Researcher: One arginine stands out on our target, an archaeal Mut7-C RNAse domain-containing protein: it meets the starting minibinder through packing, hydrogen bonds and a salt bridge at once.

The target is: MVEMKFLTDRMLGRLTRWLRISGYDTVSVSELEFDEEEDEFMLRNLRDRILLTKDRELYRKSVKEGRKAILIRSDSLEGQMRELMERGVKFQIVMDRCSLCNTPLRKPSREEAMEVIEREKLSEDMLEFELWYCEKCRKLYWMGGHWKNMTRFLRKFES

The 65-residue starting binder is: PNPFQMTPDEYKEYIEKEFEELLEKYGNNKLPKSDFIEFAIFRAFLLYEDDEYEEIKAFLKKLLN

Folding the sequences together gives this model.
């Protein structure tokens, strides 16, 4: 089964976060180090990924060179998400990947969870949730009761 | 309300009002407060640009005091 993977330009920060929380492997150009100019890097590298860009010139060059690319036209996050849904992206909230850094999430040890709880001054009762952990960011994720509203909103996009 | 349609200031005001209602219901119980505030911070992370998000995060962290 082929899963969509993305490379996003610097202007698509919020869309990148939504793609990651929806489970898609998404690399942002803003997180990479390279010697060449940014547009040249995106044209030539990580070509196994679909390039997402608002830059019409970069898009045109990408298509000319056979790179998979999608031109994002909307300035609003909602509009950008709708554009991707038309191309088969499903926006949902899953605990597969860190929305901050793209690292796959895992279950924390109790020690790891307590370190975060103490550092962030959270309630120890957070241990009652099912927890996910980003090893790179040292951040906890959980599905509290408030996610129902966001999930309901996302279902409106699908209809 | 639609989470995609609030400005940063409207979002802060909306969350503050909901937090005040939560405090009336649960008093000093830390779990509902932490869960609510951290969800509100994460919701902001998904919805706002980096500088707006950092402003909202700082505001919301102060509500726990």
């Amino acid at each position: 089964m082929v899963e969509m993977k993305f490379l996003t330009d610097r202007m698509l920060g919020r869309l990148t976060r939504w793609l990651r929380i929806s489970g898609y492997d998404t690399v942002s150009v803003s997180e990479l180090e390279f010697d060449e100019e940014e547009d040249e890097f995106m044209l030539r590298n990580l070509r196994d990924r679909i390039l997402l860009t608002k830059d019409r010139e970069l898009y045109r060059k990408s298509v000319k060179e056979g790179r998979k690319a999608i031109l994002i036209r909307s300035d609003s996050l909602e509009g950008q998400m709708r554009e991707l849904m038309e191309r088969g992206v499903k926006f949902q909230i899953v605990m597969d990947r860190c929305s901050l850094c793209n690292t796959p999430l895992r279950k924390p040890s109790r020690e790891e969870a307590m370190e975060v709880i103490e550092r962030e001054k959270l309630s120890e009762d957070m241990l009652e949730f099912e927890l996910w952990y980003c090893e790179k960011c040292r951040k906890l994720y959980w599905m509290g009761g408030h996610w129902k509203n966001m999930t309901r909103f996302l279902r409106k996009f699908e209809s | 309300p639609n989470p995609f349609q609030m400005t940063p200031d409207e979002y802060k005001e909306y969350i503050e009002k909901e937090f005040e209602e939560l405090l009336e219901k649960y008093g000093n119980n830390k779990l509902p407060k932490s869960d609510f505030i951290e969800f509100a911070i994460f919701r902001a992370f998904l919805l706002y640009e980096d500088d707006e998000y950092e402003e909202i995060k700082a505001f919301l962290k102060k509500l726990l005091n």

Modeller: That is the target's Arg17, at the end of the binder's second helix, which supplies most of the interface. All structures and binding effects here are computed, not measured, and may be mistaken. Each variant is made from and compared with the best binder so far, the reference.

Researcher: True or false: the K12M variant would outperform the reference.

Modeller: False, the two are predicted to tie. Position 12, in the binder's first helix, makes no lasting target contact as lysine or methionine. The starting design remains the reference.

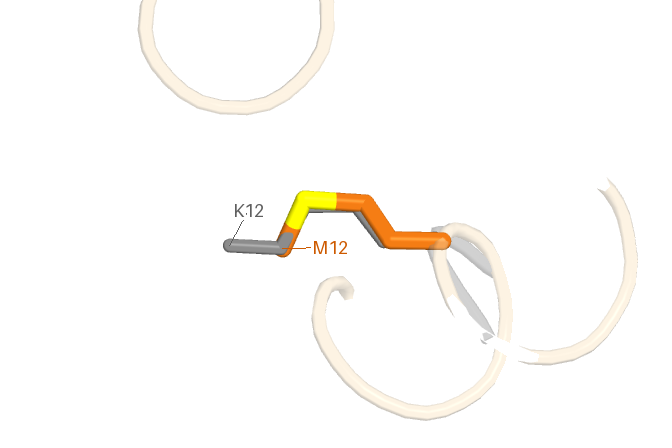
K12M, with the old side chain gray and the new one orange; target residues, blue in close-ups, are too distant to appear. These views use one predicted model apiece and draw its polar contacts as dashes; only those that persist from model to model count as bonds in the text.

Researcher: What happens to affinity when D50E is introduced?

Modeller: Predicted affinity holds steady. Asp50, in the binder's third helix, forms a salt bridge with target Arg17, whereas the longer glutamate finds no stable partner. That bridge appears dispensable, but nothing is gained, so Asp50 stays.

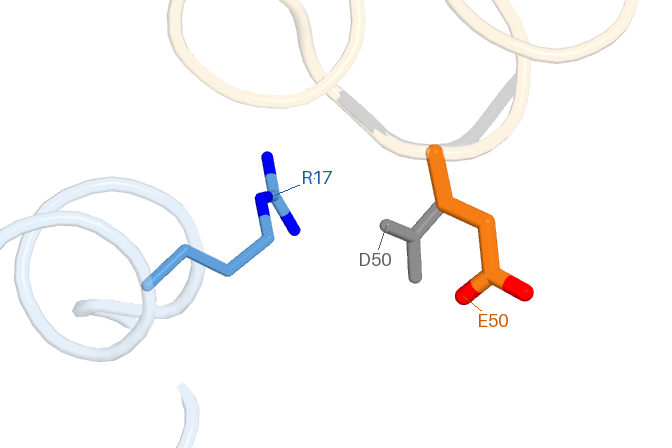
D50E beside target Arg17.

Researcher: What's the likely effect of N2V/D50Q?

Modeller: A large predicted loss in binding. The binder's loop residue Asn2 lies against target Phe153 and Asp50 pairs with target Arg17, but the variant cannot be placed reliably and is dropped. Since glutamate loses the bridge harmlessly, the cause may be the missing charge, the new valine or both.

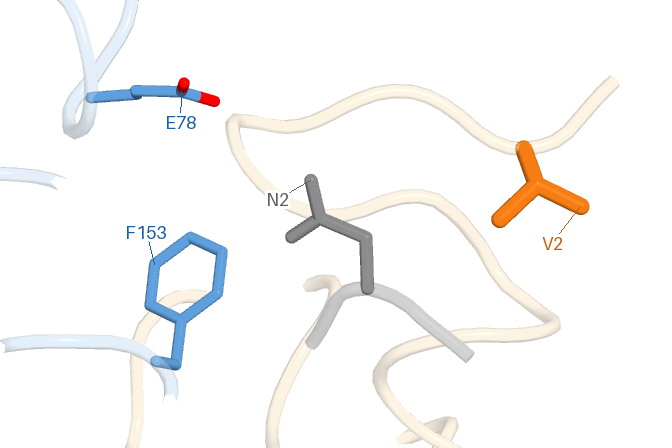
N2V laid onto the reference pose, near target Glu78 and Phe153.

Researcher: A colleague asks whether the E38V variant binds more poorly than the reference. Does it?

Modeller: No, it is predicted to bind more strongly, and becomes the reference. Both side chains at this second-helix position rest against target Leu122 and Trp142, and those hydrophobic neighbours probably prefer an uncharged partner. Nearby, binder Lys30 and Leu31 gain contact with target Ser123, and Leu31 also reaches target Phe129.

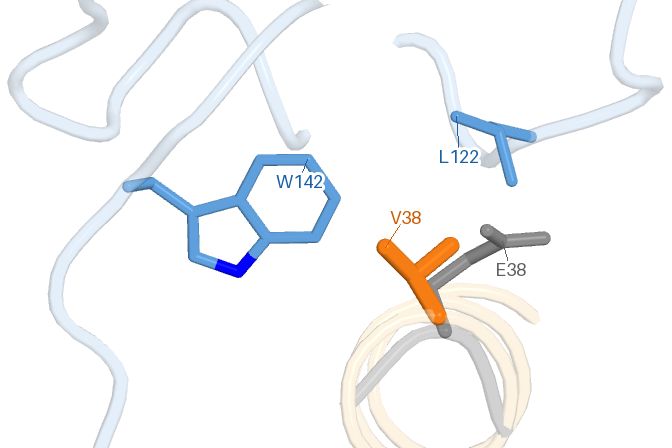
E38V with target Leu122 and Trp142.

Researcher: Would the L46V variant outcompete the reference?

Modeller: No, it is expected to lose. Leu46, late in the binder's second helix, lies against target Arg17 and Trp18. Valine keeps the backbone hydrogen bond to Trp18 but trades Arg17 for target Ile21, while binder Phe42 loses target Tyr141. Leucine's longer reach seems to fit better, and it stays.

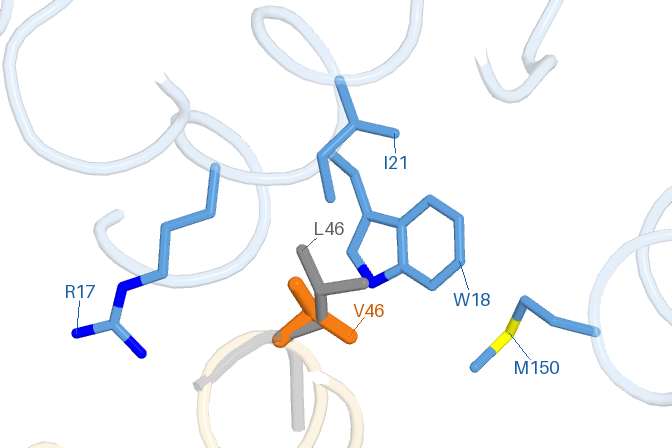
L46V among target Arg17, Trp18, Ile21 and Met150.

Researcher: Does Y48S improve complementarity at the interface?

Modeller: No, predicted binding worsens sharply. The binder's loop residue Tyr48 hydrogen-bonds to target Arg17 through its backbone, which serine could also do, yet the variant has no dependable binding position. The contacts don't explain this; perhaps the ring supports the loop's shape. Serine is rejected.

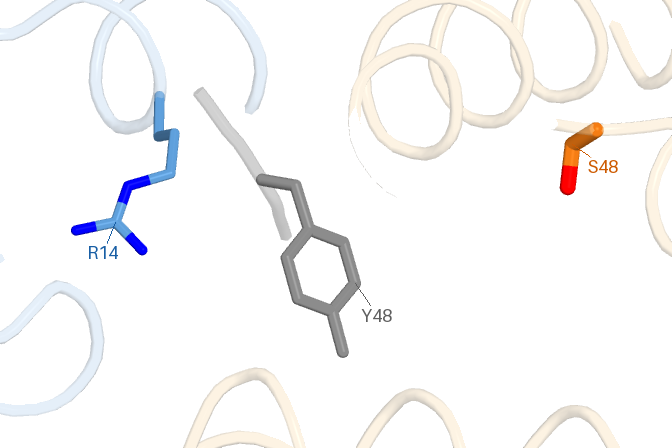
Y48S laid onto the reference pose, near target Arg14.

Researcher: True or false: S34D/R43L would outperform the reference.

Modeller: False, it is predicted to underperform badly. In the binder's second helix, Ser34 touches target Leu122 and hydrogen-bonds to the backbone of target Ser123, while Arg43 rests on target Met150. No convincing complex emerges for the variant, so neither substitution can be singled out. The reference stands.

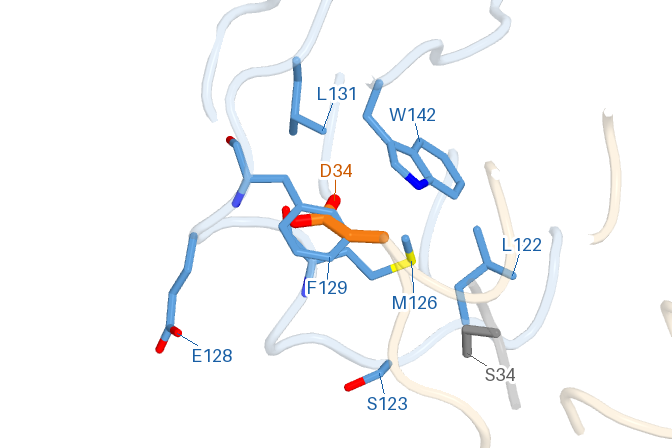
S34D laid onto the reference pose, near target Leu122, Ser123, Met126, Glu128 and Trp142.

Researcher: What happens to affinity with D35Q?

Modeller: Computed affinity falls. Asp35, in the binder's second helix, touches target Phe129 and hydrogen-bonds to target Trp142; glutamine keeps only the packing. Binder Phe39 gains contact with Trp142, but binder Lys30 and Leu31 lose target Ser123, and Leu31 also loses target Asp125. The short carboxylate probably helps position this end of the helix, and it is retained.

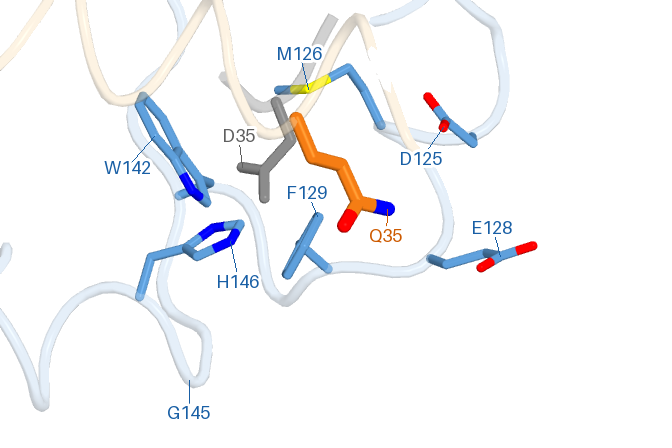
D35Q with target Asp125, Phe129, Trp142 and their neighbours.

Researcher: What's the likely effect of F4S/D35F?

Modeller: A heavy loss of predicted binding, leaving no trustworthy pose. Phe4, in the binder's opening loop, nestles among target Leu77, Glu78, Met81, Phe153 and Phe157, a largely hydrophobic pocket that serine could hardly fill. Phenylalanine at 35 cannot make aspartate's hydrogen bond to target Trp142. Either could be responsible, and neither is kept.

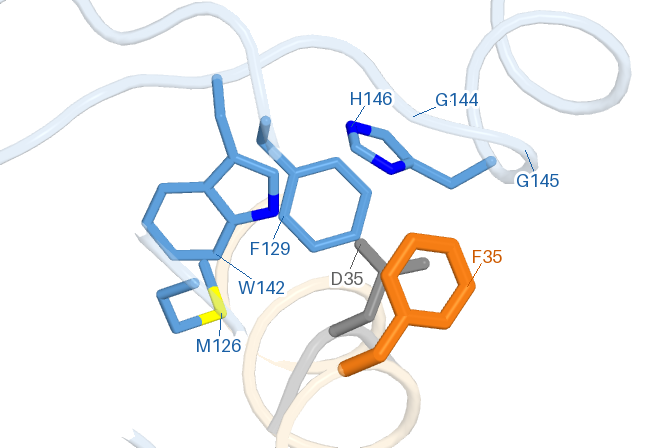
D35F near target Met126, Phe129, Trp142 and His146.

Researcher: My colleague asks whether V38M/R43L binds more poorly than the reference. Is that so?

Modeller: No, modelled binding is stronger, making this the new reference. Binder Met38 keeps valine's partners, target Leu122 and Trp142, and Leu43 keeps arginine's, target Met150, though binder Phe39 loses Met150. Flexible methionine may fit more closely, and leucine may suit a nonpolar neighbour, but the credit cannot be divided. R43L also appears in the losing pair with S34D, so its company evidently matters.

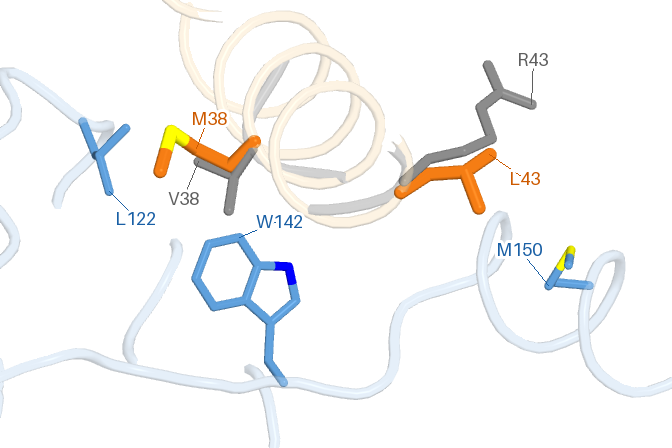
V38M/R43L with target Leu122, Trp142 and Met150.

Researcher: Would the L64W variant outcompete the reference?

Modeller: Plausibly not; the predictions are evenly matched. Leu64, in the binder's third helix, only grazes target Glu120, Lys121 and Leu122. Tryptophan rests on Leu122 and hydrogen-bonds to the Glu120 backbone, while binder Asn2 gains target Phe153 and binder Lys30 bonds to the Lys121 backbone. These additions bring no clear benefit, so Leu64 stays.

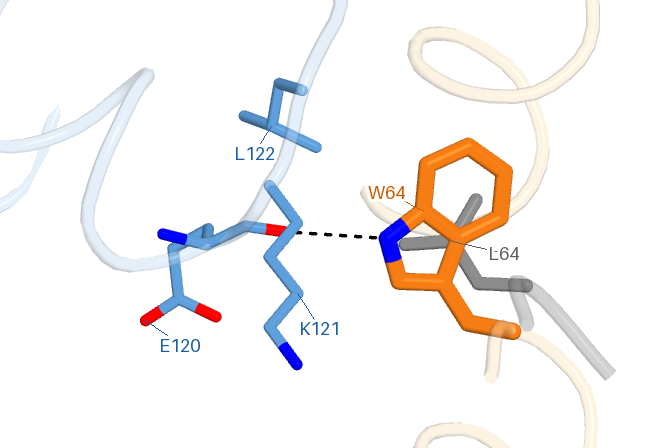
L64W beside target Glu120, Lys121 and Leu122.

Researcher: Does K30S/F39V improve complementarity?

Modeller: No, predicted binding becomes far worse. In the binder's second helix, Lys30 touches target Leu122 and Ser123, and serine holds neither. Binder Phe39 spans target His146 and Trp147, while valine reaches only His146. The binder shifts, its Leu31 losing target Ser123 and Met126 and its Ser34 losing Leu122. Either smaller side chain might unseat the helix, and both are discarded.

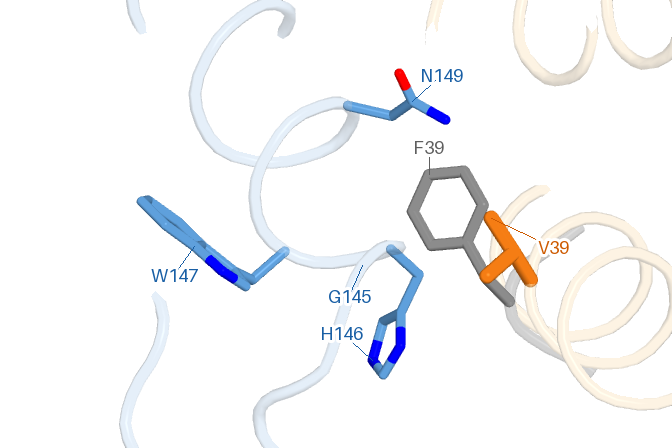
F39V near target Gly145, His146, Trp147 and Asn149.

Researcher: True or false: F45Q would outperform the reference.

Modeller: False, a tie is predicted. Phe45, in the binder's second helix, lies against target Arg17, Ser99 and Leu100. Glutamine keeps Leu100 and the backbone hydrogen bond to Arg17, and adds a hydrogen bond to target Lys139; binder Phe39 also regains target Met150. The new contacts may offset the lost packing. Phe45 stays.

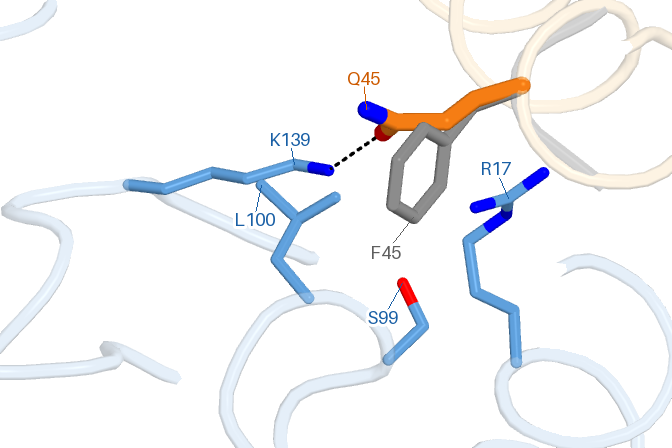
F45Q with target Arg17, Ser99, Leu100 and Lys139.

Researcher: What happens to affinity when S34D/Y48F is introduced?

Modeller: Predicted affinity rises, and both substitutions enter the reference. Like serine, binder Asp34 touches target Leu122 and bonds to the backbone of target Ser123. Binder Phe48 keeps its backbone bond to target Arg17 and preserves the ring that Y48S removes. The new contact lies elsewhere, a hydrogen bond from binder Lys30 to the backbone of target Lys121. It may help, but it also appears in the L64W tie, so the contacts neither fully explain the gain nor assign it to one substitution.

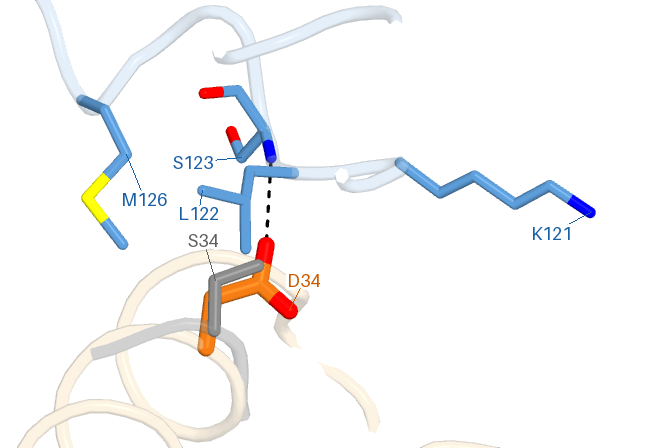
S34D near target Lys121, Leu122, Ser123 and Met126.

Researcher: What's the likely effect of F45E/K57R?

Modeller: No real change in binding is expected. Binder Glu45 keeps target Leu100 and the backbone bond to target Arg17, trading the ring's other packing for a salt bridge with target Lys139. In the binder's third helix, Arg57 pairs with target Glu120, where lysine has no regular partner. Binder Leu46 also gains target Ile21, and binder Lys61 bonds to the Glu120 backbone. Such bridges may barely repay the cost of shedding water. The reference is unchanged.

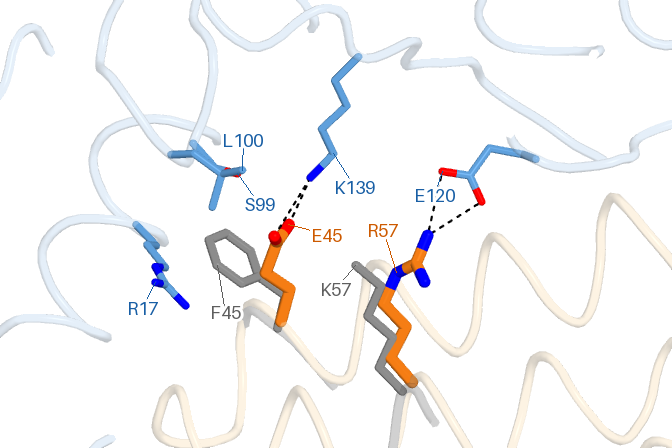
F45E/K57R with target Arg17, Ser99, Leu100, Glu120 and Lys139.

Researcher: My colleague wonders whether Q5R/K57R binds more poorly than the reference. Does it?

Modeller: No, predicted binding is comparable. In the binder's opening loop, Gln5 hydrogen-bonds to target Glu78, and arginine replaces that with packing and a salt bridge, apparently an even trade. Binder Arg57, like the lysine, has no persistent contact here, suggesting that its bridge to target Glu120 is fragile. Neither is carried forward.

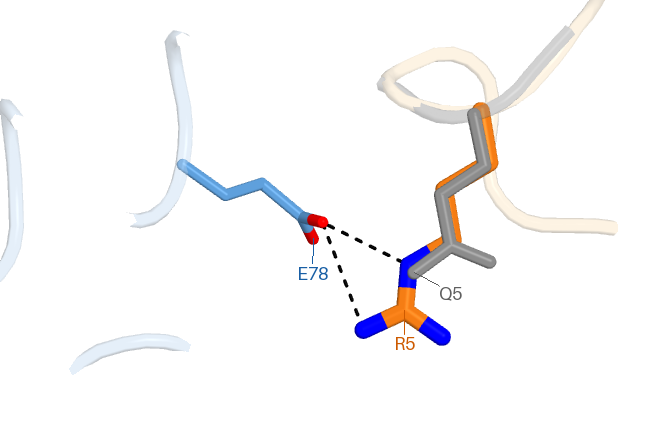
Q5R beside target Glu78.

Researcher: Would the K30D variant outcompete the reference?

Modeller: No, it is predicted to lose by a wide margin. Binder Lys30 lies along target Leu122 and Ser123 and hydrogen-bonds to the backbone of target Lys121; with aspartate, no reliable arrangement emerges. The short acidic side chain cannot donate such a bond and may be repelled by target Asp125 and Glu128. Lys30 stays.

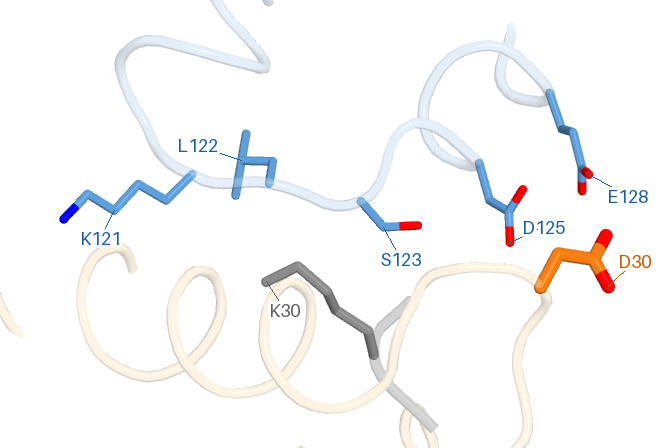
K30D laid onto the reference pose, near target Lys121, Leu122, Ser123, Asp125 and Glu128.

Researcher: Which design is best overall?

Modeller: The one carrying S34D/E38M/R43L/Y48F relative to the start. Its predicted binding is far better than the starting binder's, and its interface is modelled with confidence.

Its sequence is: PNPFQMTPDEYKEYIEKEFEELLEKYGNNKLPKDDFIMFAIFLAFLLFEDDEYEEIKAFLKKLLN

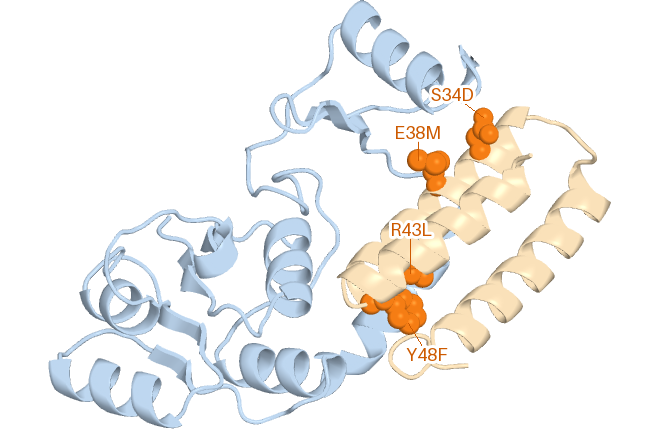
The final complex, with the target pale blue, the binder pale orange and the side chains of S34D/E38M/R43L/Y48F as orange spheres.

Researcher: What does this target want from a binder?

Modeller: The predictions favor a largely hydrophobic face on the second helix. The clearest gain comes from a nonpolar residue at binder position 38, against target Leu122 and Trp142. Along that face, Phe39 meets target His146, Phe42 meets target Ile21, Tyr141 and Trp147, Leu43 meets target Met150, and Leu46, preferred over valine, meets target Arg17 and Trp18. Binder Phe4 fills a separate pocket by target Phe153 and Phe157. Support for these phenylalanines is indirect, since none is changed alone.

Around that face, the predictions favor lysine at binder position 30, aspartate at 35 to bond with target Trp142, and an aromatic ring at 48, whose backbone engages target Arg17. Binder Asp34 and Leu43 each belong to winning pairs yet fare badly together in an earlier background, so they should be judged in context. Position 45 accepts glutamine or glutamate, and extra contacts from 5, 57 or 64 bring no clear predicted gain. Avoid an acid at 30 or 38, glutamine at 35 and serine at 48, and be wary of shrinking the large hydrophobic side chains at 4, 39 and 46.